Substitutions in a nanobody designed against CsgC

The target is the curli assembly protein CsgC from Hyphomicrobiales: MRHAAALLVGLAAACGAGDAVAQDGGAVATPSIAIVPTEAGVQITASAVGLGVAEIEGSVEIDRTGGSGTVTTRQNRTLKLSAGQSQDIARTALSLAKGDRISIRVVLRQGGRVVGKAEVSSGEP

The starting nanobody binder, numbered sequentially along its chain: QVQLVESGGGVVQTGDSLMLSCTVSGHTFSTSSFGWFRQTPRKQREFVAAIFSGRDFVIYGNSVKGRFTVSRDNAKNMVYLRMNSLKPEDTAVYFCAVEKRPGYINIFGISKFYWGQGTQVTVSS

The predicted pose of the binder on its target:
């Protein structure tokens, strides 16, 4: 079996994340969150991937909570995207002490309307 | 060549628990990060949970946080998804996936994974 074939089965929502829009040009962009564990915590890259030509505002909110206290970061960026193009909204490195938690929220907007959203949180294994 | 095989799906009732397993072969298990995704008849594949190769770091989609737990057994090359307090909206085909880049996971990027064939979970009202 080919892994690429499995991805093609998701054609109408091929980006796999966030809110889906109409495939035939109603689609705007989809959020992407990449997380790389580090020795002291994580590196987080929030991006938008264009589904067509679009200008969007990407917003990223990252919260770290727990015994170390609460830290919130917020970043916004206006992006001009073409189909298949990925551009970063924010790249953040965070330390995580034992018991800390993170929450990541990415929102993509076009003309004030939410066109994509991704929300994830750390938890217990 | 990489193979991922999911098992443990079935028909259960609201409030039940179920544990899914994913057997991984043909890939370096101990240094890889793994994800669980699900797909409903709505066609959009949704991120469920990820477990990273480093320290016990796990990420959940907000719809399942507090109810689902992801874990791994490096000796058996297996990844698990324990699902508690199941709801009808959890009905989906569940896929296990491995990120092609060691120590990395893109929660919302689909081109970077090897995928399993999926296992059906159906939660009755």
């Amino acid at each position: 079996m080919r892994h690429a074939a499995a991805l093609l089965v998701g054609l109408a929502a091929a980006c796999g994340a966030g809110d889906a829009v109409a495939q035939d040009g109603g689609a705007v962009a989809t959020p992407s969150i990449a997380i790389v564990p580090t020795e002291a915590g994580v590196q987080i890259t929030a991006s938008a991937v264009g589904l067509g030509v679009a200008e969007i505002e990407g917003s990223v909110e990252i919260d770290r909570t727990g015994g170390s206290g609460t830290v919130t970061t917020r970043q916004n960026r206006t992006l001009k995207l073409s189909a298949g193009q990925s551009q970063d909204i924010a790249r953040t490195a965070l330390s995580l002490a034992k018991g800390d938690r993170i929450s990541i929220r990415v929102v993509l907007r076009q003309g004030g309307r939410v066109v994509g959203k991704a929300e994830v949180s750390s938890g217990e294994p | 060549q990489v193979q991922l095989v999911e098992s443990g799906g079935g028909v259960v009732q609201t409030g039940d628990s179920l544990m899914l397993s994913c057997t991984v072969s043909g890939h370096t298990f101990s240094t890889s990060s793994f994800g669980w995704f699900r797909q409903t008849p709505r066609k959009q594949r949704e991120f469920v949970a990820a477990i990273f190769s480093g320290r016990d770091f796990v990420i959940y989609g907000n719809s399942v946080k507090g109810r689902f737990t992801v874990s791994r057994d490096n000796a058996k090359n297996m990844v698990y998804l324990r699902m508690n307090s199941l709801k009808p909206e959890d009905t989906a085909v569940y896929f296990c996936a491995v990120e092609k880049r060691p120590g990395y996971i893109n929660i919302f990027g689909i081109s970077k994974f090897y995928w399993g064939q999926g296992t059906q979970v159906t939660v009755s009202s």

Every structure and binding outcome here is a computed prediction, and none has been measured.

Problem: Binder V58, in CDR2, pairs its backbone with target G123 and touches E124 and P125. Binder F108, in CDR3, rests against target I33, A118 and V120. What is the predicted effect of V58A/F108H on binding?

Solution: Positive. A58 keeps the backbone bond and the P125 contact, while H108 keeps only A118. Neither site seems to need its former hydrophobic bulk, though neither substitution can be credited alone. This variant becomes the running best.

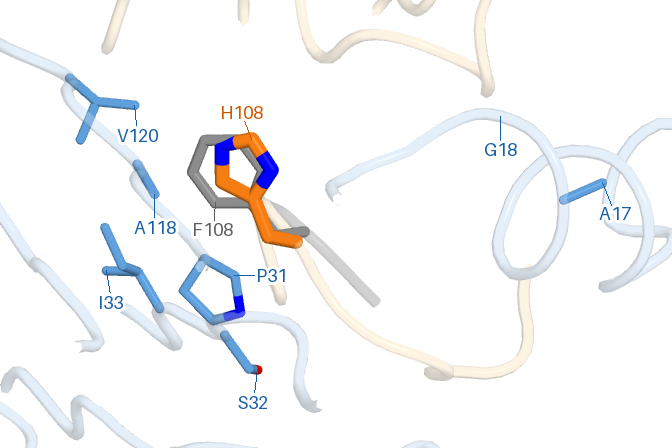
F108H is shown near target I33, A118 and V120, with the old side chain gray, the new one orange and target residues blue. The close-ups each come from a single predicted structure, whose polar contacts are dashed; some don't hold up in repeat predictions, and the text doesn't count them.

Problem: In CDR2, binder I51 only grazes target P125, while F52 lies against target I35 and P37. Does I51L/F52I improve predicted binding?

Solution: No, it stays about the same, and the running best stands. The pose shifts, but both new residues keep the old partners. The nonpolar patch at I35 and P37 apparently accepts an aliphatic side chain as well as a ring.

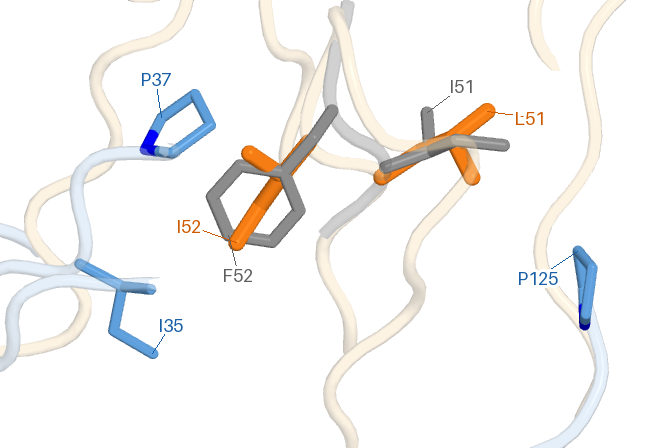
I51L/F52I is shown with target I35, P37 and P125.

Problem: Binder I59, in CDR2, nestles among target I35, I102, V120, S121 and S122. Binder N106, in CDR3, hydrogen-bonds to target S32. Suppose I59V/N106F were introduced. What would happen to binding?

Solution: It is predicted to weaken, so the pair is dropped. V59 reaches only S122, and F106 touches A34 without bonding to S32. Valine is probably too short for the hydrophobic cluster, and phenylalanine lacks a polar group for the serine. Either loss could be responsible.

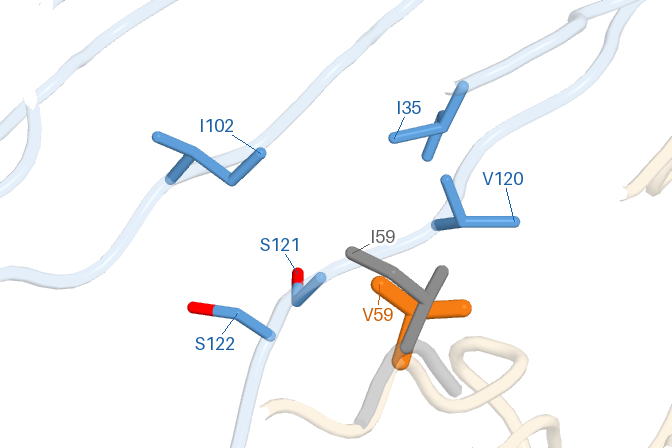
I59V is shown with target I35, I102, V120, S121 and S122.

Problem: Binder R55, in CDR2, touches target P37 and G41 and hydrogen-bonds to the T38 backbone. Binder Y104, in CDR3, covers target A34 and V36. Rank R55H/Y104W against the running best: which binds more strongly?

Solution: The running best does, by prediction, and it stays. H55 keeps only the T38 bond and W104 only V36. The pose shifts, and binder Y60 loses its bond to the target E124 backbone. Histidine may lack arginine's reach along the loop, or tryptophan may fit the strand less well.

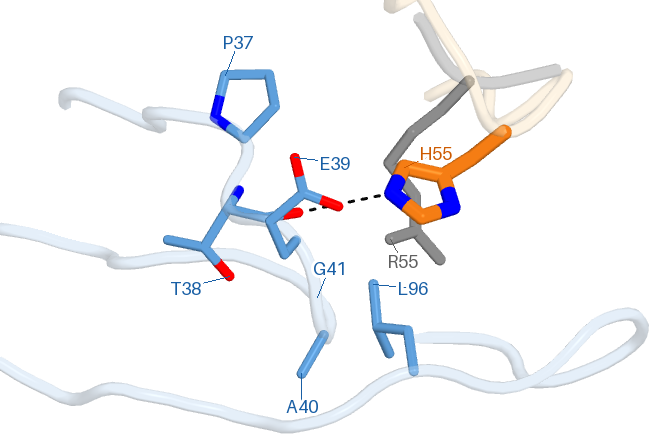
R55H is shown beside target P37, T38 and G41.

Problem: Binder F57, in CDR2, sits against target V42 and L96, while I59 fills the cluster around target I35, I102 and V120. Does F57V/I59A reduce the binder's hold?

Solution: Yes, the predicted hold is greatly reduced, and the variant is discarded. No reliable pose emerges, so its contacts are unknown. Shrinking both side chains plausibly removes too much buried hydrophobic surface.

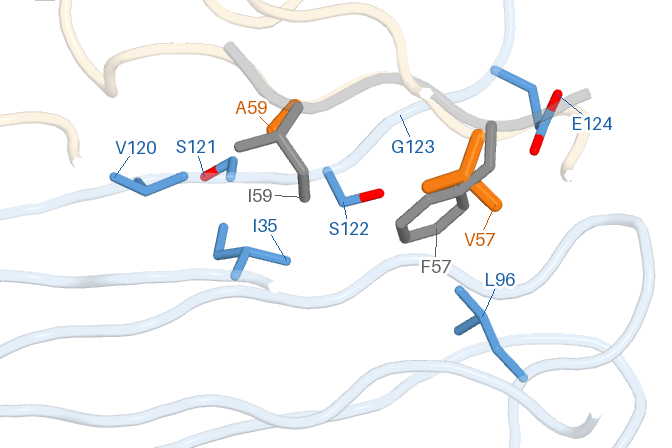
F57V/I59A is shown near target I35, L96, V120 and S122.

Problem: Binder F57 contacts target V42 and L96. Binder I107, in CDR3, pairs its backbone with target I33 and touches I33, I35 and V120. Does F57N/I107A gain or lose affinity?

Solution: It loses a great deal of predicted affinity and is set aside. The complex cannot be modelled with confidence. Polar asparagine is probably a poor partner for valine and leucine, and alanine offers little to pack with, but their effects cannot be separated.

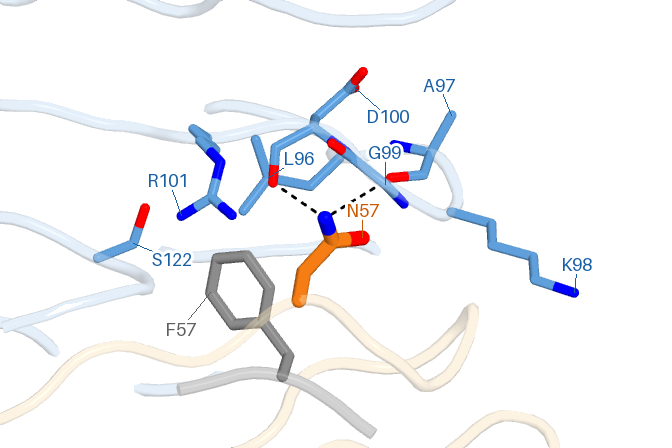
F57N is shown near target L96, R101 and S122.

Problem: Binder F57 meets target V42 and L96, and binder Y104 meets target A34 and V36. What is the predicted effect of F57R/Y104G?

Solution: Strongly negative, again without a dependable pose, so the running best remains. Arginine would bring charge to a nonpolar patch, while glycine removes a ring and may loosen CDR3. The F57 replacements all fare badly, which suggests that its ring matters, although each comes with a second substitution.

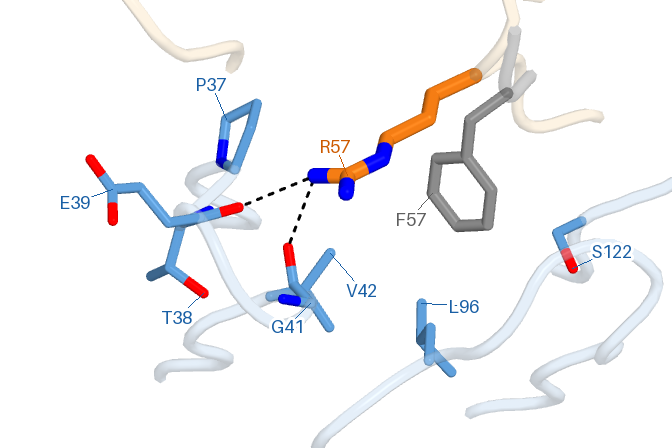
F57R is shown near target P37, V42 and L96.

Problem: In CDR3, binder I107 touches target I33, I35 and V120, and I110 touches target V49. Is I107V/I110E expected to bind better?

Solution: No, predicted binding is about the same, and the pair is not kept. V107 retains its backbone bond to I33 but no longer reaches I35. E110 leaves V49 and merely brushes S32. The lost contacts therefore seem to contribute little.

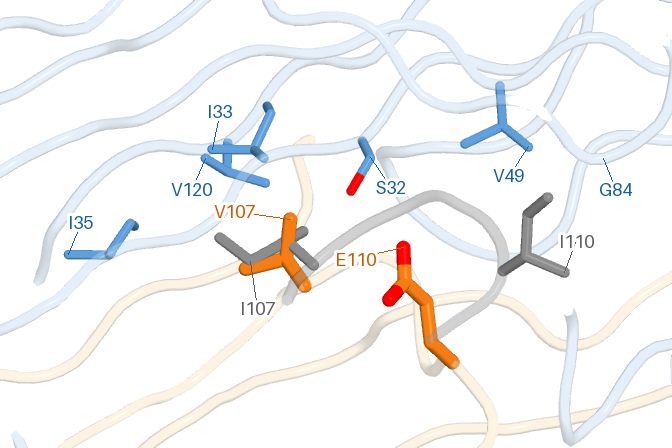
I107V/I110E is shown with target S32, I33, I35, V49 and V120.

Problem: Binder K112, in CDR3, has no lasting contact with the target. Suppose K112Y were introduced. How would binding respond?

Solution: It is predicted to improve, and this variant becomes the running best. Y112 has no lasting contact either, but the pose shifts. Binder H108 gains a hydrogen bond to target T30 and I107 reaches S32, while binder R55, F57 and I59 lose target G41, V42 and I102, respectively. The benefit is presumably indirect, perhaps through the shape of CDR3.

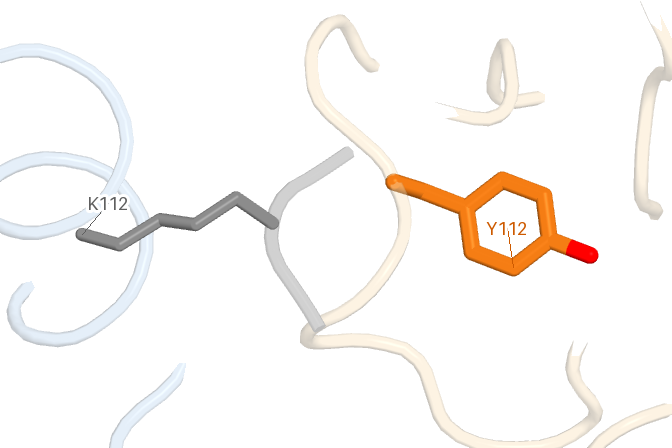
K112Y is shown with the old binder laid onto the new pose and no target residue close enough to draw.

Problem: Binder I105, in CDR3, pairs its backbone with target I35. Binder N106 bonds to target S32 and now also touches A34. Which binds more strongly, I105M/N106Y or the running best?

Solution: The running best appears stronger in the prediction and is retained. M105 keeps the backbone bond, but Y106 keeps only A34. The pose shifts, and new bonds from binder R55 to the target E39 and L96 backbones do not make up the difference. As with N106F, losing the S32 bond is a plausible cause.

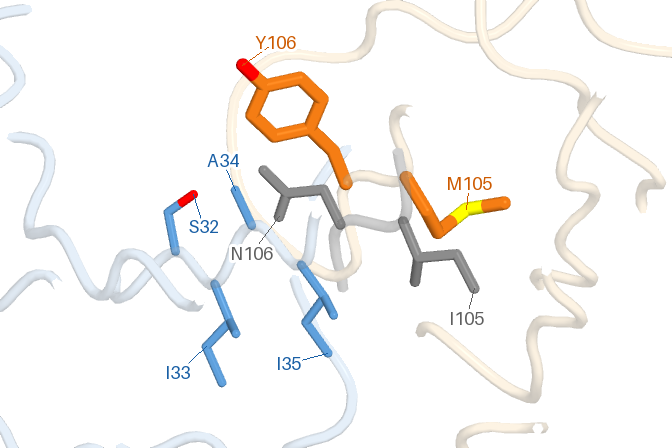
I105M/N106Y is shown along target S32, I33, A34 and I35.

Problem: Binder I105 bonds to target I35 through its backbone, and binder Y112 has no steady target partner. Does I105W/Y112G reduce the hold on the target?

Solution: Yes, the modelled hold is much weaker, and the pair is dropped. W105 keeps the backbone bond and G112 stays out of contact, but the pose moves. Binder R55 and Y60 lose their bonds to target T38 and E124, and I59 leaves V120. Tryptophan's bulk or glycine's flexibility could be unsettling CDR3, with effects across the interface.

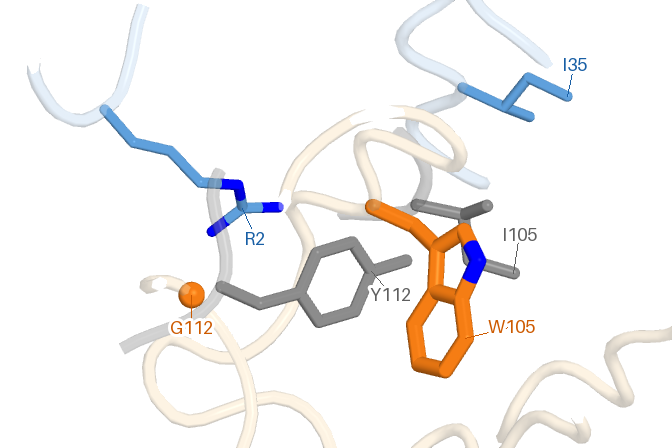
I105W/Y112G is shown with target R2 and I35.

Problem: Binder N106 hydrogen-bonds to target S32 and touches A34. Does N106W gain or lose affinity?

Solution: It loses predicted affinity and is not kept. W106 touches S32 without bonding to it, and in the shifted pose binder H108 loses its bond to target T30. This step isolates position 106, supporting the inference that a small polar side chain suits it better than an aromatic one.

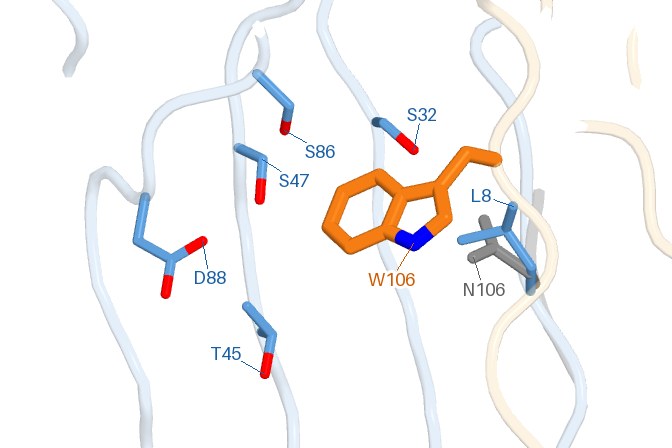
N106W is shown near target S32, T45 and S47, with the old binder laid onto the new pose.

Problem: Binder I107 touches target S32 and I33 and pairs with the I33 backbone. Binder F113, also in CDR3, makes no consistent target contact. What is the predicted effect of I107T/F113A?

Solution: Positive, and this variant becomes the running best. T107 keeps the backbone pairing and adds a hydrogen bond to the I33 backbone, while A113 stays out of contact. Threonine is branched like isoleucine but carries a hydroxyl, which probably suits the exposed strand edge. F113A may also contribute indirectly.

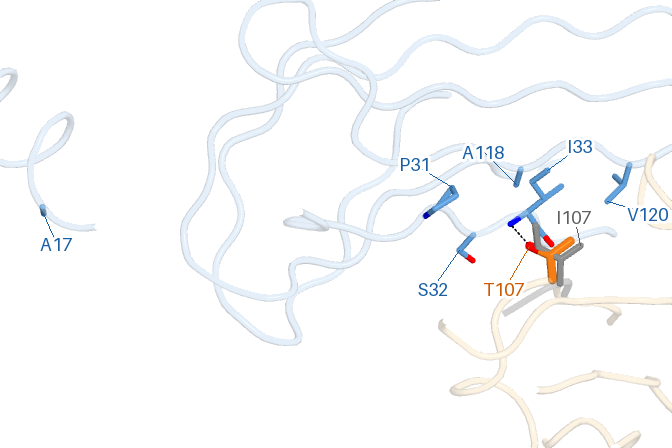
I107T is shown with target P31, S32, I33 and V120.

Problem: Binder R55 rests on target P37 and bonds to the T38 backbone, while binder N106 engages target S32 and A34. Does R55M/N106Y improve binding?

Solution: No, it is predicted to bind far worse, so the running best holds. M55 loses both partners and only skims P125, and Y106 keeps just A34. Methionine cannot donate arginine's hydrogen bond, so the likely cost is a lost polar anchor in both CDR2 and CDR3.

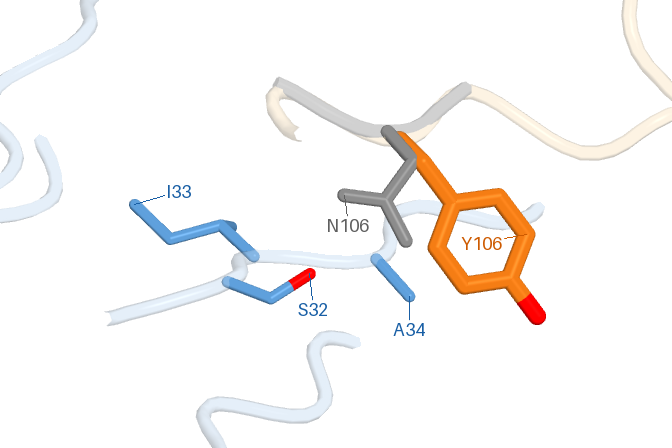
N106Y is shown beside target S32, I33 and A34, with the old binder laid onto the new pose.

Problem: Binder A58 and I105 pair their backbones with target G123 and I35, respectively. Suppose A58N/I105W were introduced. What would become of binding?

Solution: It is predicted to weaken greatly, and the pair is discarded. Both backbone bonds persist, and W105 even gains contact with target I35 and V120, although binder T69 loses target P125. These contacts do not explain so large a drop. Both I105W variants fare very poorly, which casts suspicion on tryptophan without isolating it.

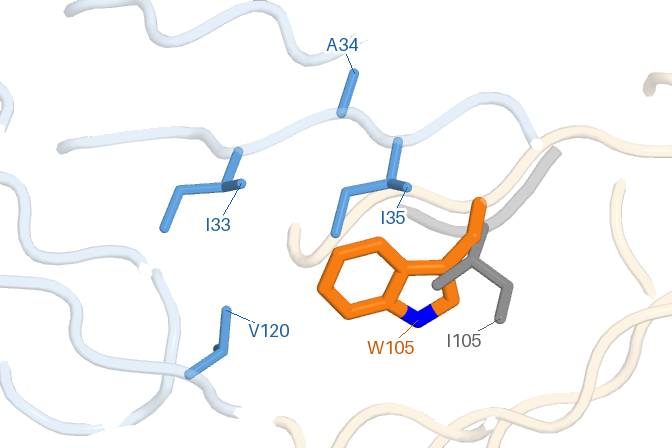
I105W is shown with target I33, A34, I35 and V120, with the old binder laid onto the new pose.

The overall best design carries V58A/I107T/F108H/K112Y/F113A. It is predicted to bind far better than the start, with a confidently modelled interface.

Its sequence is: QVQLVESGGGVVQTGDSLMLSCTVSGHTFSTSSFGWFRQTPRKQREFVAAIFSGRDFAIYGNSVKGRFTVSRDNAKNMVYLRMNSLKPEDTAVYFCAVEKRPGYINTHGISYAYWGQGTQVTVSS

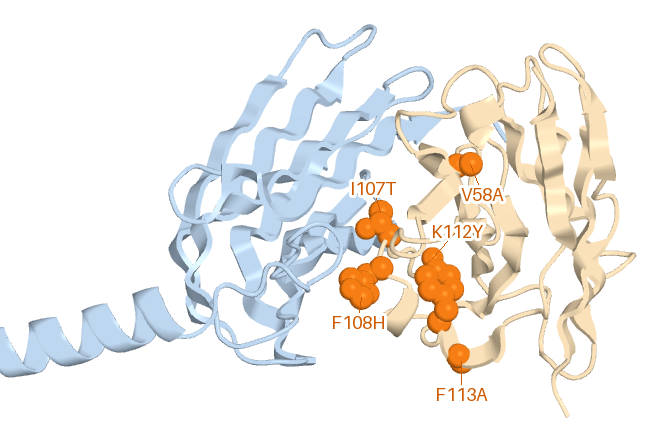
The whole final complex is shown with the target pale blue, the binder pale orange and the side chains that differ from the start as orange spheres.

The predictions favor a binder that pairs its backbone with two target strands. Binder residues 105 and 107 pair with target I35 and I33, while binder 58 and framework residues 60 and 62 pair with target G123, S121 and E119. Around these bonds, the favored design places hydrophobic side chains: F57 on target V42 and L96, I59 on I35 and V120, Y104 on V36, and phenylalanine or isoleucine at 52 on I35 and P37.

At the margins, the predictions favor hydrogen-bonding side chains: binder R55 for the target T38 backbone, N106 for S32, T107 for the I33 backbone and H108 for T30. Alanine suffices at binder 58, and tyrosine is preferred to lysine at 112 despite making no steady contact.

The clearest thing to avoid is an aromatic residue at binder 106. On evidence from paired substitutions only, the predictions also disfavor shortening I59, replacing R55, F57 or Y104, and placing tryptophan at 105.